Biochemist: The target is the exodeoxyribonuclease 7 small subunit from Candidatus Cloacimonadota: MENTNPEELSFEEALKALEEIVDRLSNNANNLDEMLKLYARGVEYLKRCQAKLGEAEARIKILSEELPGKIQEMSNGS

The starting antibody Fv, numbered sequentially along each chain (H: heavy, L: light; target residues unprefixed), is: VH: EVKLVESGGGLVKPGGSLKLSCAASGFNFSSYEMSWIRQTPEKRLEWVATIMPDPDLKYYPDSVKGRFTISKDNARNTLYLQMSSLRSGDTALYYCTRLTLALLGLDVWGQGTTVTVSS VL: DVLMTQTPLSLPVSLGDQASISCRSSQSLTLSSTMTYLEWYLQKPGQSPKLLIYKASNRFSGVPDRFSGSGSGTDFTLKISRVEAEDLGVYYCFQNFYTPATFGSGTKLEIK

A model of the two together, with the target as the first chain:
Amino acid sequence: MENTNPEELSFEEALKALEEIVDRLSNNANNLDEMLKLYARGVEYLKRCQAKLGEAEARIKILSEELPGKIQEMSNGS
Amino acid sequence: EVKLVESGGGLVKPGGSLKLSCAASGFNFSSYEMSWIRQTPEKRLEWVATIMPDPDLKYYPDSVKGRFTISKDNARNTLYLQMSSLRSGDTALYYCTRLTLALLGLDVWGQGTTVTVSS
Amino acid sequence: DVLMTQTPLSLPVSLGDQASISCRSSQSLTLSSTMTYLEWYLQKPGQSPKLLIYKASNRFSGVPDRFSGSGSGTDFTLKISRVEAEDLGVYYCFQNFYTPATFGSGTKLEIK
Repeated sequence: MENTNPEELSFEEALKALEEIVDRLSNNANNLDEMLKLYARGVEYLKRCQAKLGEAEARIKILSEELPGKIQEMSNGS
Repeated sequence: EVKLVESGGGLVKPGGSLKLSCAASGFNFSSYEMSWIRQTPEKRLEWVATIMPDPDLKYYPDSVKGRFTISKDNARNTLYLQMSSLRSGDTALYYCTRLTLALLGLDVWGQGTTVTVSS
Repeated sequence: DVLMTQTPLSLPVSLGDQASISCRSSQSLTLSSTMTYLEWYLQKPGQSPKLLIYKASNRFSGVPDRFSGSGSGTDFTLKISRVEAEDLGVYYCFQNFYTPATFGSGTKLEIK
């Protein structure tokens, strides 16, 4: 059985990695092949950030449907 | 089980050509960055080629640029390395490798396939 | 190219000893964040290399806790607290952030 990635990057870690790649592209234009590889790597981190946001949106939708019930329970508990 | 199996190595004369294959199984092949890494007779490890999940995005060191082409067939879960204009310095054990989705670490390696370039 | 310099090239040990392997890069692998782009691999005799450490200090799944990685910037260390027979082989440091991706020359851990 294969373990998944060493550790799935958190949203914050993926965003930080993306920021570092952007900084590298801005400050270090060594050659086109390196810039294209850095860009491609940045796209992969961006995809991970977007996936995490999608997961968060889905979770927020579930919680938003549950919250009115929780508030009602609290007000009835008096 | 996640697995990579290389094939296609052999003995070839200088100036010759050879195509290596790497059969992948047990994971979503199209989603991963894949690379060829070679090990010289002196046991040095050298990066040879990388292909991104987008198969049009390919990268090579200067030592092989223009002579080697990495490619993949997502429908067949197979990675390739087309080598041409082979030199004695290309003699090595060629590994197929997978980069983690976190983009930090080559977590799966095949057993390697040997390429010998000799007169 | 980022040059990865490993020392020593050969490290004879007795079983149970602590071992320490050094890797120096010609460019910083710790940029303006907490991400450090340094990995360690072990190639046991007759086997393919296997990932041990990623992000300089994180053990890959299944790697015993007697392995520890440390360092930042250009200086990195892999330590093995109590060497076992299964730890013998060649250790490589690796960076894959800068192009071309580059390995160190290897450190052979072997019995005295």

Structural biologist: Every structure and outcome here is a computational prediction about the interface, not a measurement.

Biochemist: Does L:T99→N, in CDR-L3, compromise predicted binding relative to the starting design?

Structural biologist: No, it roughly matches it. Threonine rests against E34, and asparagine keeps that contact while reaching K37. The extra reach brings no clear benefit, so the start remains our working design.

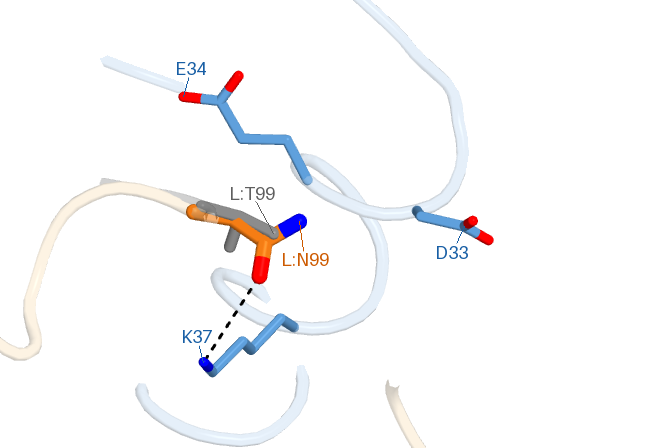
L:T99→N near D33, E34 and K37, with the old side chain gray, the new one orange and target residues blue. Throughout, dashed lines are the polar contacts of just the one model drawn; the description keeps to bonds found in a majority of the models.

Biochemist: Do H:L101→E and L:S33→N together impair binding?

Structural biologist: Yes, predicted binding is impaired. H:L101, in CDR-H3, hydrogen-bonds to R48 through its backbone, while L:S33, in CDR-L1, has no consistent contact. Glutamate might seem a natural partner for arginine, but the mutant cannot be placed reliably, and neither edit can be singled out.

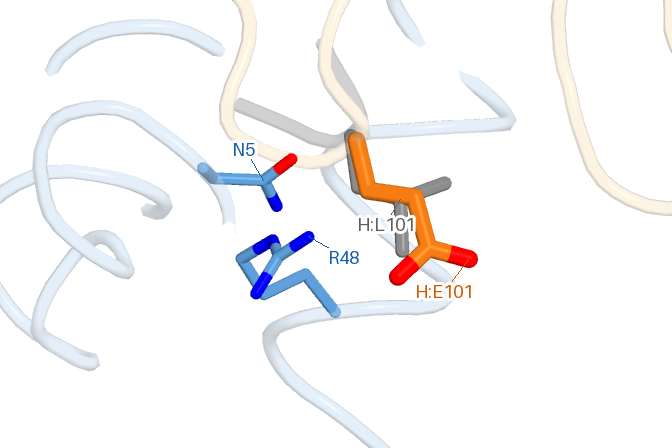
H:L101→E near N5 and R48, overlaid on the earlier pose.

Biochemist: Is the binder improved by H:E33→F with L:S61→M?

Structural biologist: It appears not; predicted binding worsens. H:E33, in CDR-H1, forms a salt bridge with R41, and L:S61, in CDR-L2, touches N3. Phenylalanine cannot replace that charge pairing, a plausible cause, though both edits are involved and the mutant's pose is uncertain.

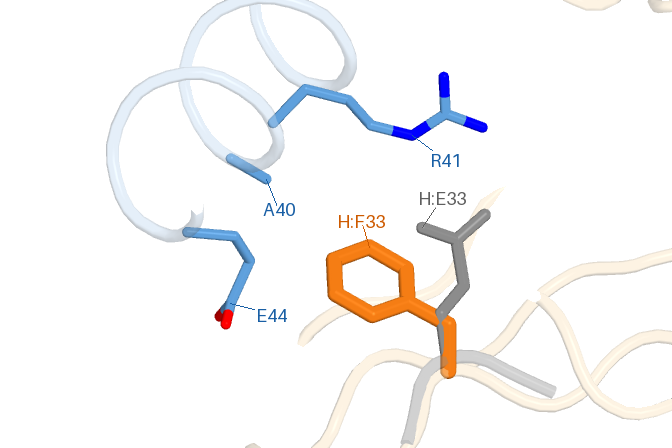
H:E33→F near A40, R41 and E44, overlaid on the earlier pose.

Biochemist: Does H:A102→S compromise binding relative to the working design?

Structural biologist: No, the predictions are about level. Like alanine, serine at this CDR-H3 position sits against L9, and it adds hydrogen bonds to Y45 and the P6 backbone. H:Y59 loses its bond to the L36 backbone, perhaps offsetting the gain. The edit is not kept.

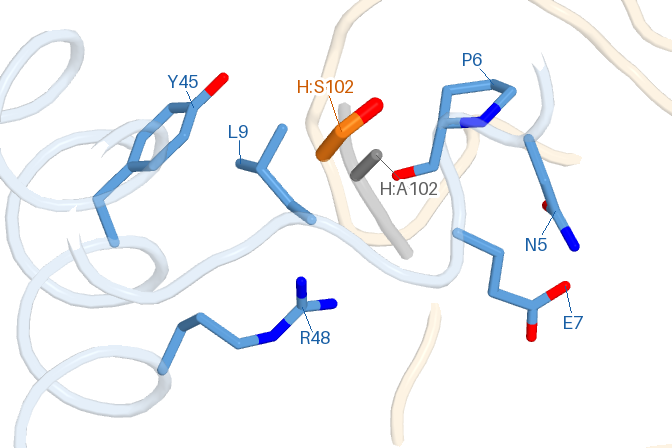
H:A102→S near P6, L9 and Y45.

Biochemist: Do H:T100→I and L:N96→I impair binding?

Structural biologist: Yes, the prediction is worse. H:T100, in CDR-H3, leans on P6, and L:N96, in CDR-L3, hydrogen-bonds to K37 and R41. Isoleucine's side chain cannot accept hydrogen bonds from those basic residues. That may matter, but no dependable pose emerges and the edits are not separated.

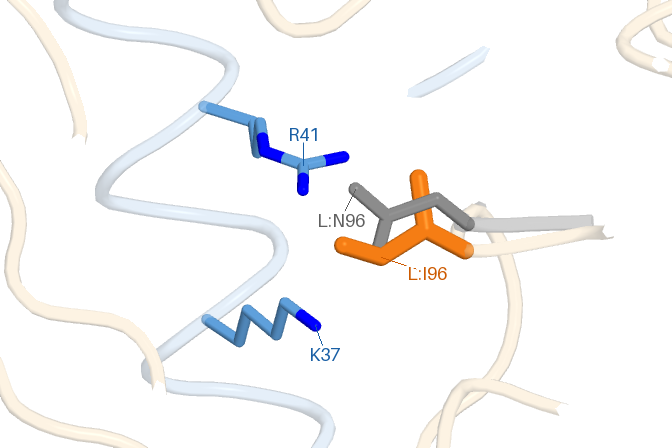
L:N96→I near K37 and R41, overlaid on the earlier pose.

Biochemist: Is the binder improved by H:L101→S with L:T99→R?

Structural biologist: It appears not; modelled binding worsens. The original residues contact R48 and E34, respectively. Serine removes hydrophobic bulk, and arginine brings a long, positive side chain near both E34 and K37. With the mutant's placement unresolved, either could be responsible.

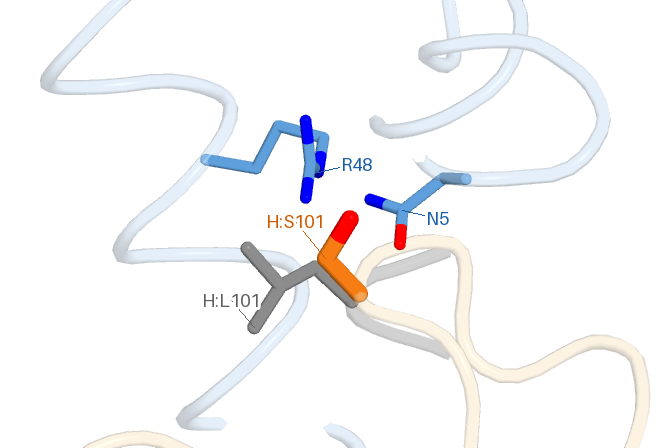
H:L101→S near N5 and R48, overlaid on the earlier pose.

Biochemist: Does L:F60→T, in CDR-L2, compromise binding?

Structural biologist: No, it is predicted to be comparable. The ring lies against P6, whereas threonine makes no lasting contact. The pose shifts, and H:T100 and L:Y54 also leave P6, suggesting that this loop residue is a dispensable foothold. The working design stays.

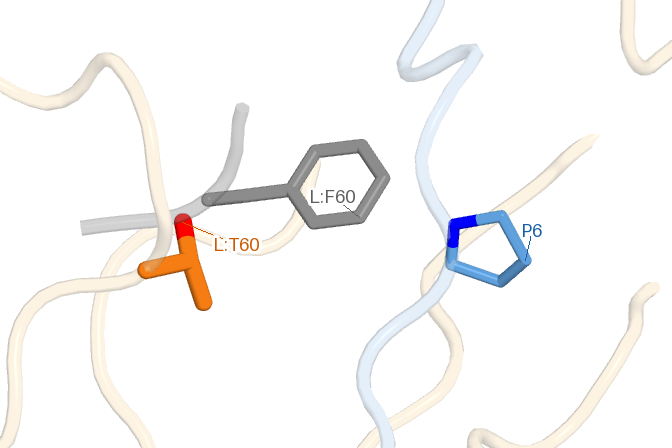
L:F60→T near P6.

Biochemist: Does L:S32→Y, in CDR-L1, impair binding?

Structural biologist: No; predicted binding is left intact. Serine only grazes K16 and E20, while the longer tyrosine reaches D23 and hydrogen-bonds to it. H:L103 loses contact with E44, and with no net gain the edit is set aside.

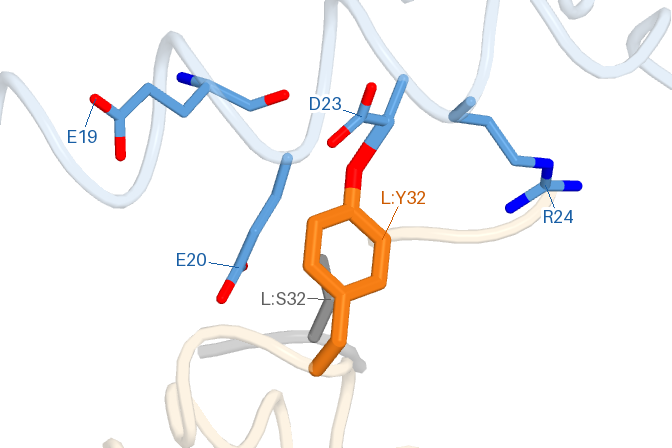
L:S32→Y near E20, D23 and R24.

Biochemist: Is the binder improved by H:T100→S?

Structural biologist: It appears so in the predictions, and this becomes the working design. Serine, a methyl group smaller, leaves P6 and just brushes E7. H:L101 gives up its R48 bond and meets E44, H:L103 leaves E44 and Y45, and H:M52 reaches R41. The benefit may come from letting CDR-H3 resettle.

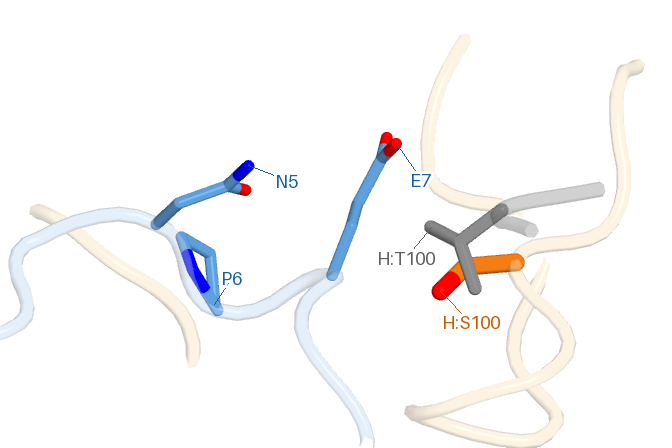
H:T100→S near N5, P6 and E7.

Biochemist: Does H:Y59→F, in CDR-H2, compromise binding?

Structural biologist: No, it's a predicted improvement, and it is carried forward. Removing the hydroxyl sacrifices a hydrogen bond to the L36 backbone, but the ring stays against L36 and K37, and L:T99 gains a backbone bond to E34. Leucine and lysine's hydrocarbon stem probably suit a nonpolar ring.

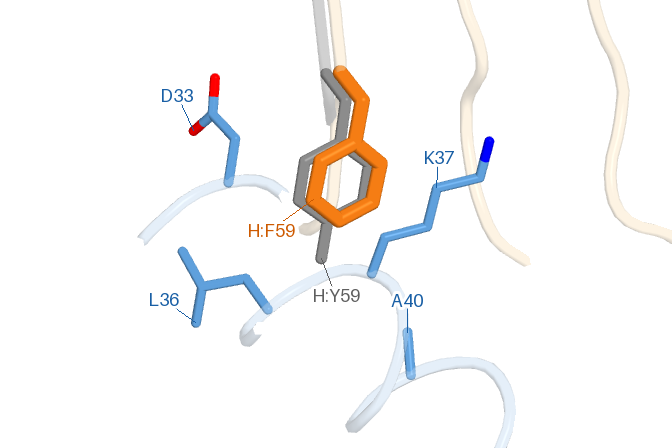
H:Y59→F near L36, K37 and A40.

Biochemist: Do L:M35→F and L:P100→T impair binding?

Structural biologist: No, they improve predicted binding, and both are kept. In CDR-L1, methionine touches K16, while phenylalanine spans K16 and E20. L:100, in CDR-L3, has no regular target contact either way, though replacing proline could relax the loop. H:T50 gains K37, and H:M52 and H:L99 gain R41, while the H:K65–D33 salt bridge and L:Y37–E20 hydrogen bond disappear. The credit belongs to the pair.

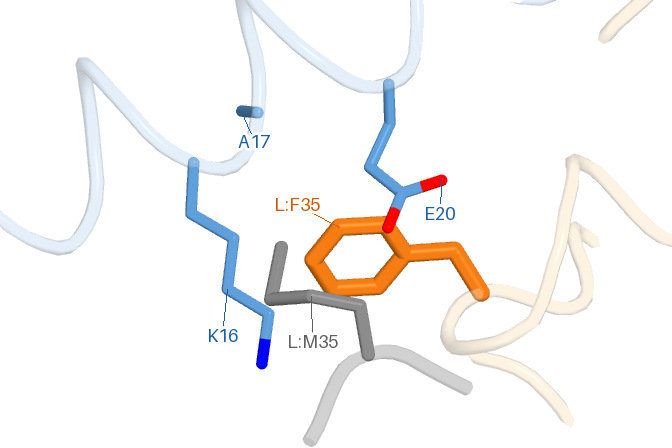
L:M35→F near K16, A17 and E20.

Biochemist: Is the binder improved by L:T30→D with L:Y98→F?

Structural biologist: It appears not; computed binding worsens. L:30, in CDR-L1, keeps its backbone bond to R24. L:98, in CDR-L3, loses its hydrogen bond to R24 and makes a backbone bond to K37 instead. The pose shifts, undoing those recent heavy-chain contacts with K37 and R41, which may explain the pair's cost.

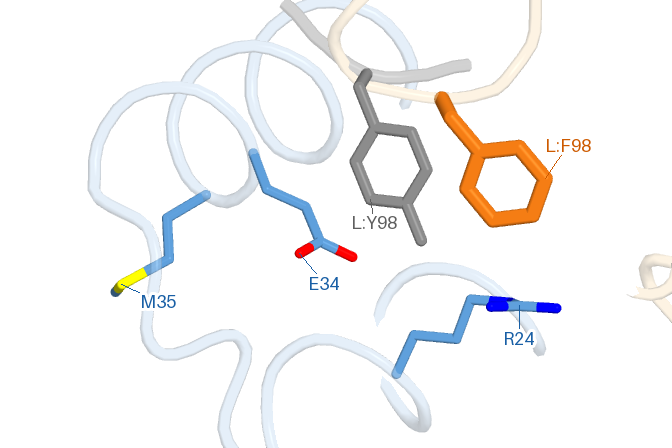
L:Y98→F near R24, E34 and M35.

Biochemist: Does H:F59→K compromise binding?

Structural biologist: Yes, severely, by the prediction. Phenylalanine covers L36, K37 and A40, whereas the lysine mutant has no trustworthy pose. Trading a flat, nonpolar surface for a flexible positive charge beside K37 is the likely problem.

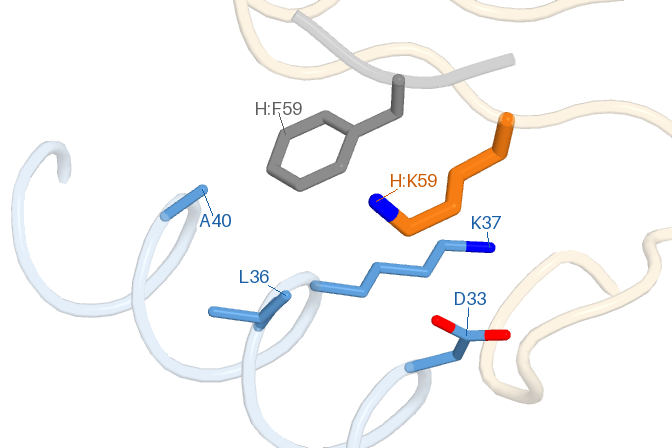
H:F59→K near L36, K37 and A40.

Biochemist: Do H:S31→R and H:L101→R impair binding?

Structural biologist: Yes, predicted binding is impaired. H:31, in CDR-H1, makes no stable contact before or after. H:L101 now nestles among L9, E44, Y45 and R48. Arginine keeps the backbone bond to Y45 and forms a salt bridge with E8, but loses that packing and lies near the positive R48. This looks like a poor trade, though the edit is not tested alone.

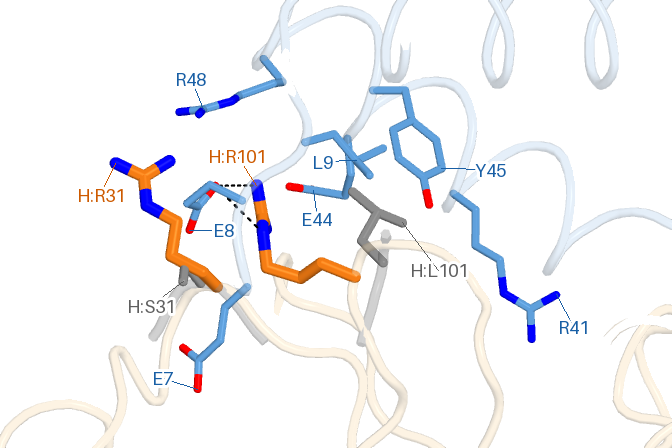
H:L101→R and H:S31→R, with E8, L9, E44, Y45 and R48.

Biochemist: Is the binder improved by H:F59→Y?

Structural biologist: It appears not; predicted binding worsens sharply. Tyrosine holds K37 but loses L36 and A40, and its earlier hydrogen bond does not return. H:T50, H:M52 and H:L99 also lose contacts with K37 or R41. The interface as it now sits seems to accommodate the hydroxyl poorly.

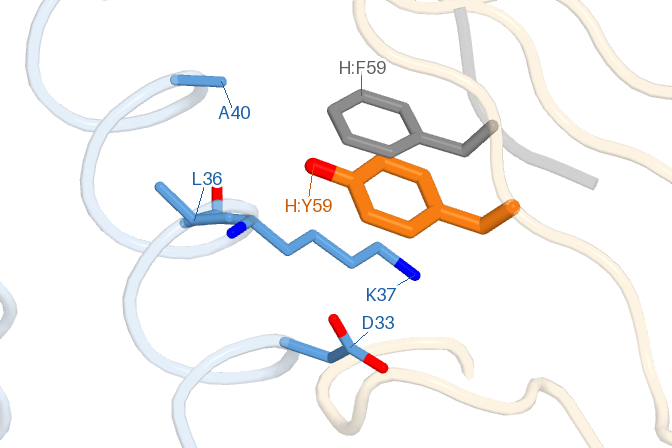
H:F59→Y near L36, K37 and A40.

Biochemist: Does L:T99→N compromise binding in the present working design?

Structural biologist: No, it's a predicted improvement, and it is kept. Threonine by now hydrogen-bonds to the target backbone from D33 through K37. Asparagine retains those bonds except the one to M35, and H:M52 moves from R41 to K37. The contacts don't explain the gain, but the same edit was neutral earlier, so context evidently matters.

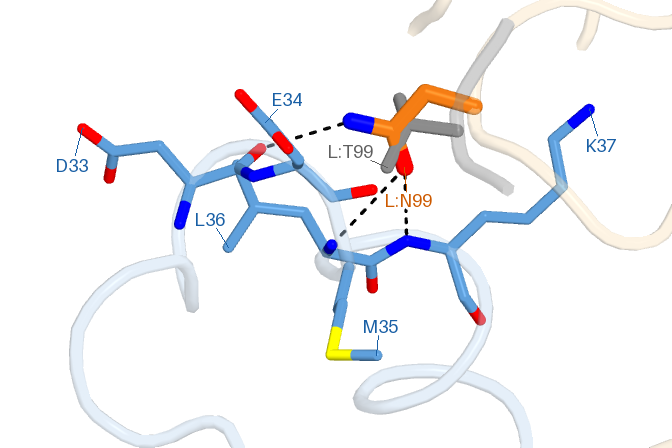
L:T99→N beside the stretch from D33 to K37.

Biochemist: Does L:F35→Y impair binding?

Structural biologist: Yes, modelled binding is impaired, so phenylalanine stays. It lies across K16, A17 and E20, while tyrosine retains only K16, and neighboring L:T34 loses its K16 contact. The added hydroxyl may keep the ring from lying flat on this helix.

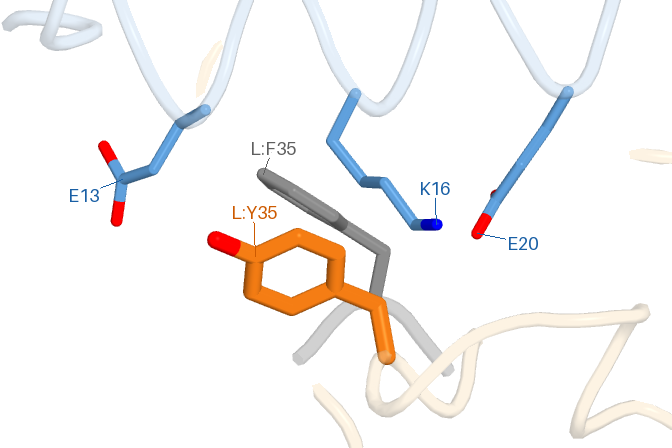
L:F35→Y near E13, K16 and E20, with the old binder overlaid on the new pose.

Biochemist: Which design is best overall?

Structural biologist: The one carrying H:Y59→F, H:T100→S, L:M35→F, L:T99→N and L:P100→T. Its predicted binding is far better than the start's, with moderate confidence in the interface. Its sequence is: VH: EVKLVESGGGLVKPGGSLKLSCAASGFNFSSYEMSWIRQTPEKRLEWVATIMPDPDLKFYPDSVKGRFTISKDNARNTLYLQMSSLRSGDTALYYCTRLSLALLGLDVWGQGTTVTVSS VL: DVLMTQTPLSLPVSLGDQASISCRSSQSLTLSSTFTYLEWYLQKPGQSPKLLIYKASNRFSGVPDRFSGSGSGTDFTLKISRVEAEDLGVYYCFQNFYNTATFGSGTKLEIK

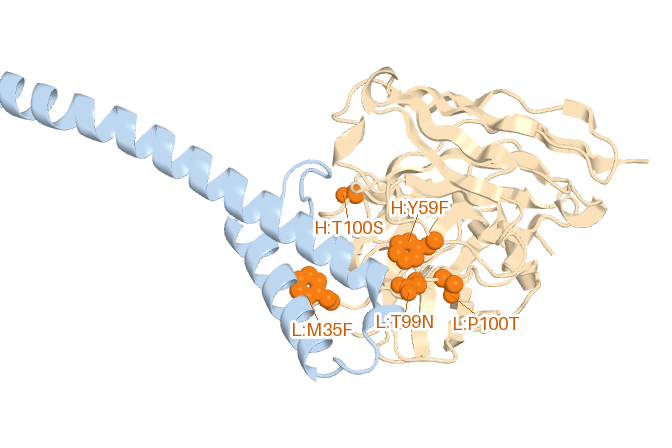
The final complex, with the target pale blue, the binder pale orange and changed side chains as orange spheres.

Biochemist: What does this target want from a binder?

Structural biologist: The predictions favor nonpolar side chains against its helices: phenylalanine at H:59 on L36 and K37, phenylalanine at L:35 across K16, A17 and E20, and leucine at H:101 by R41, E44 and Y45. They favor small serine at H:100 and, once the other edits are present, asparagine at L:99 bonding to the backbone around D33–K37.

Polar partners for the basic residues persist too, with H:E33 pairing with R41 and L:N96 bonding to K37 and R41. Evidence for keeping these and H:L101 comes only from double mutants.

The predictions disfavor tyrosine at either phenylalanine site, lysine at H:59, and probably charge at H:101. Extra hydrogen bonds at H:102 or L:32 bring no clear gain, and the grip on P6 appears expendable.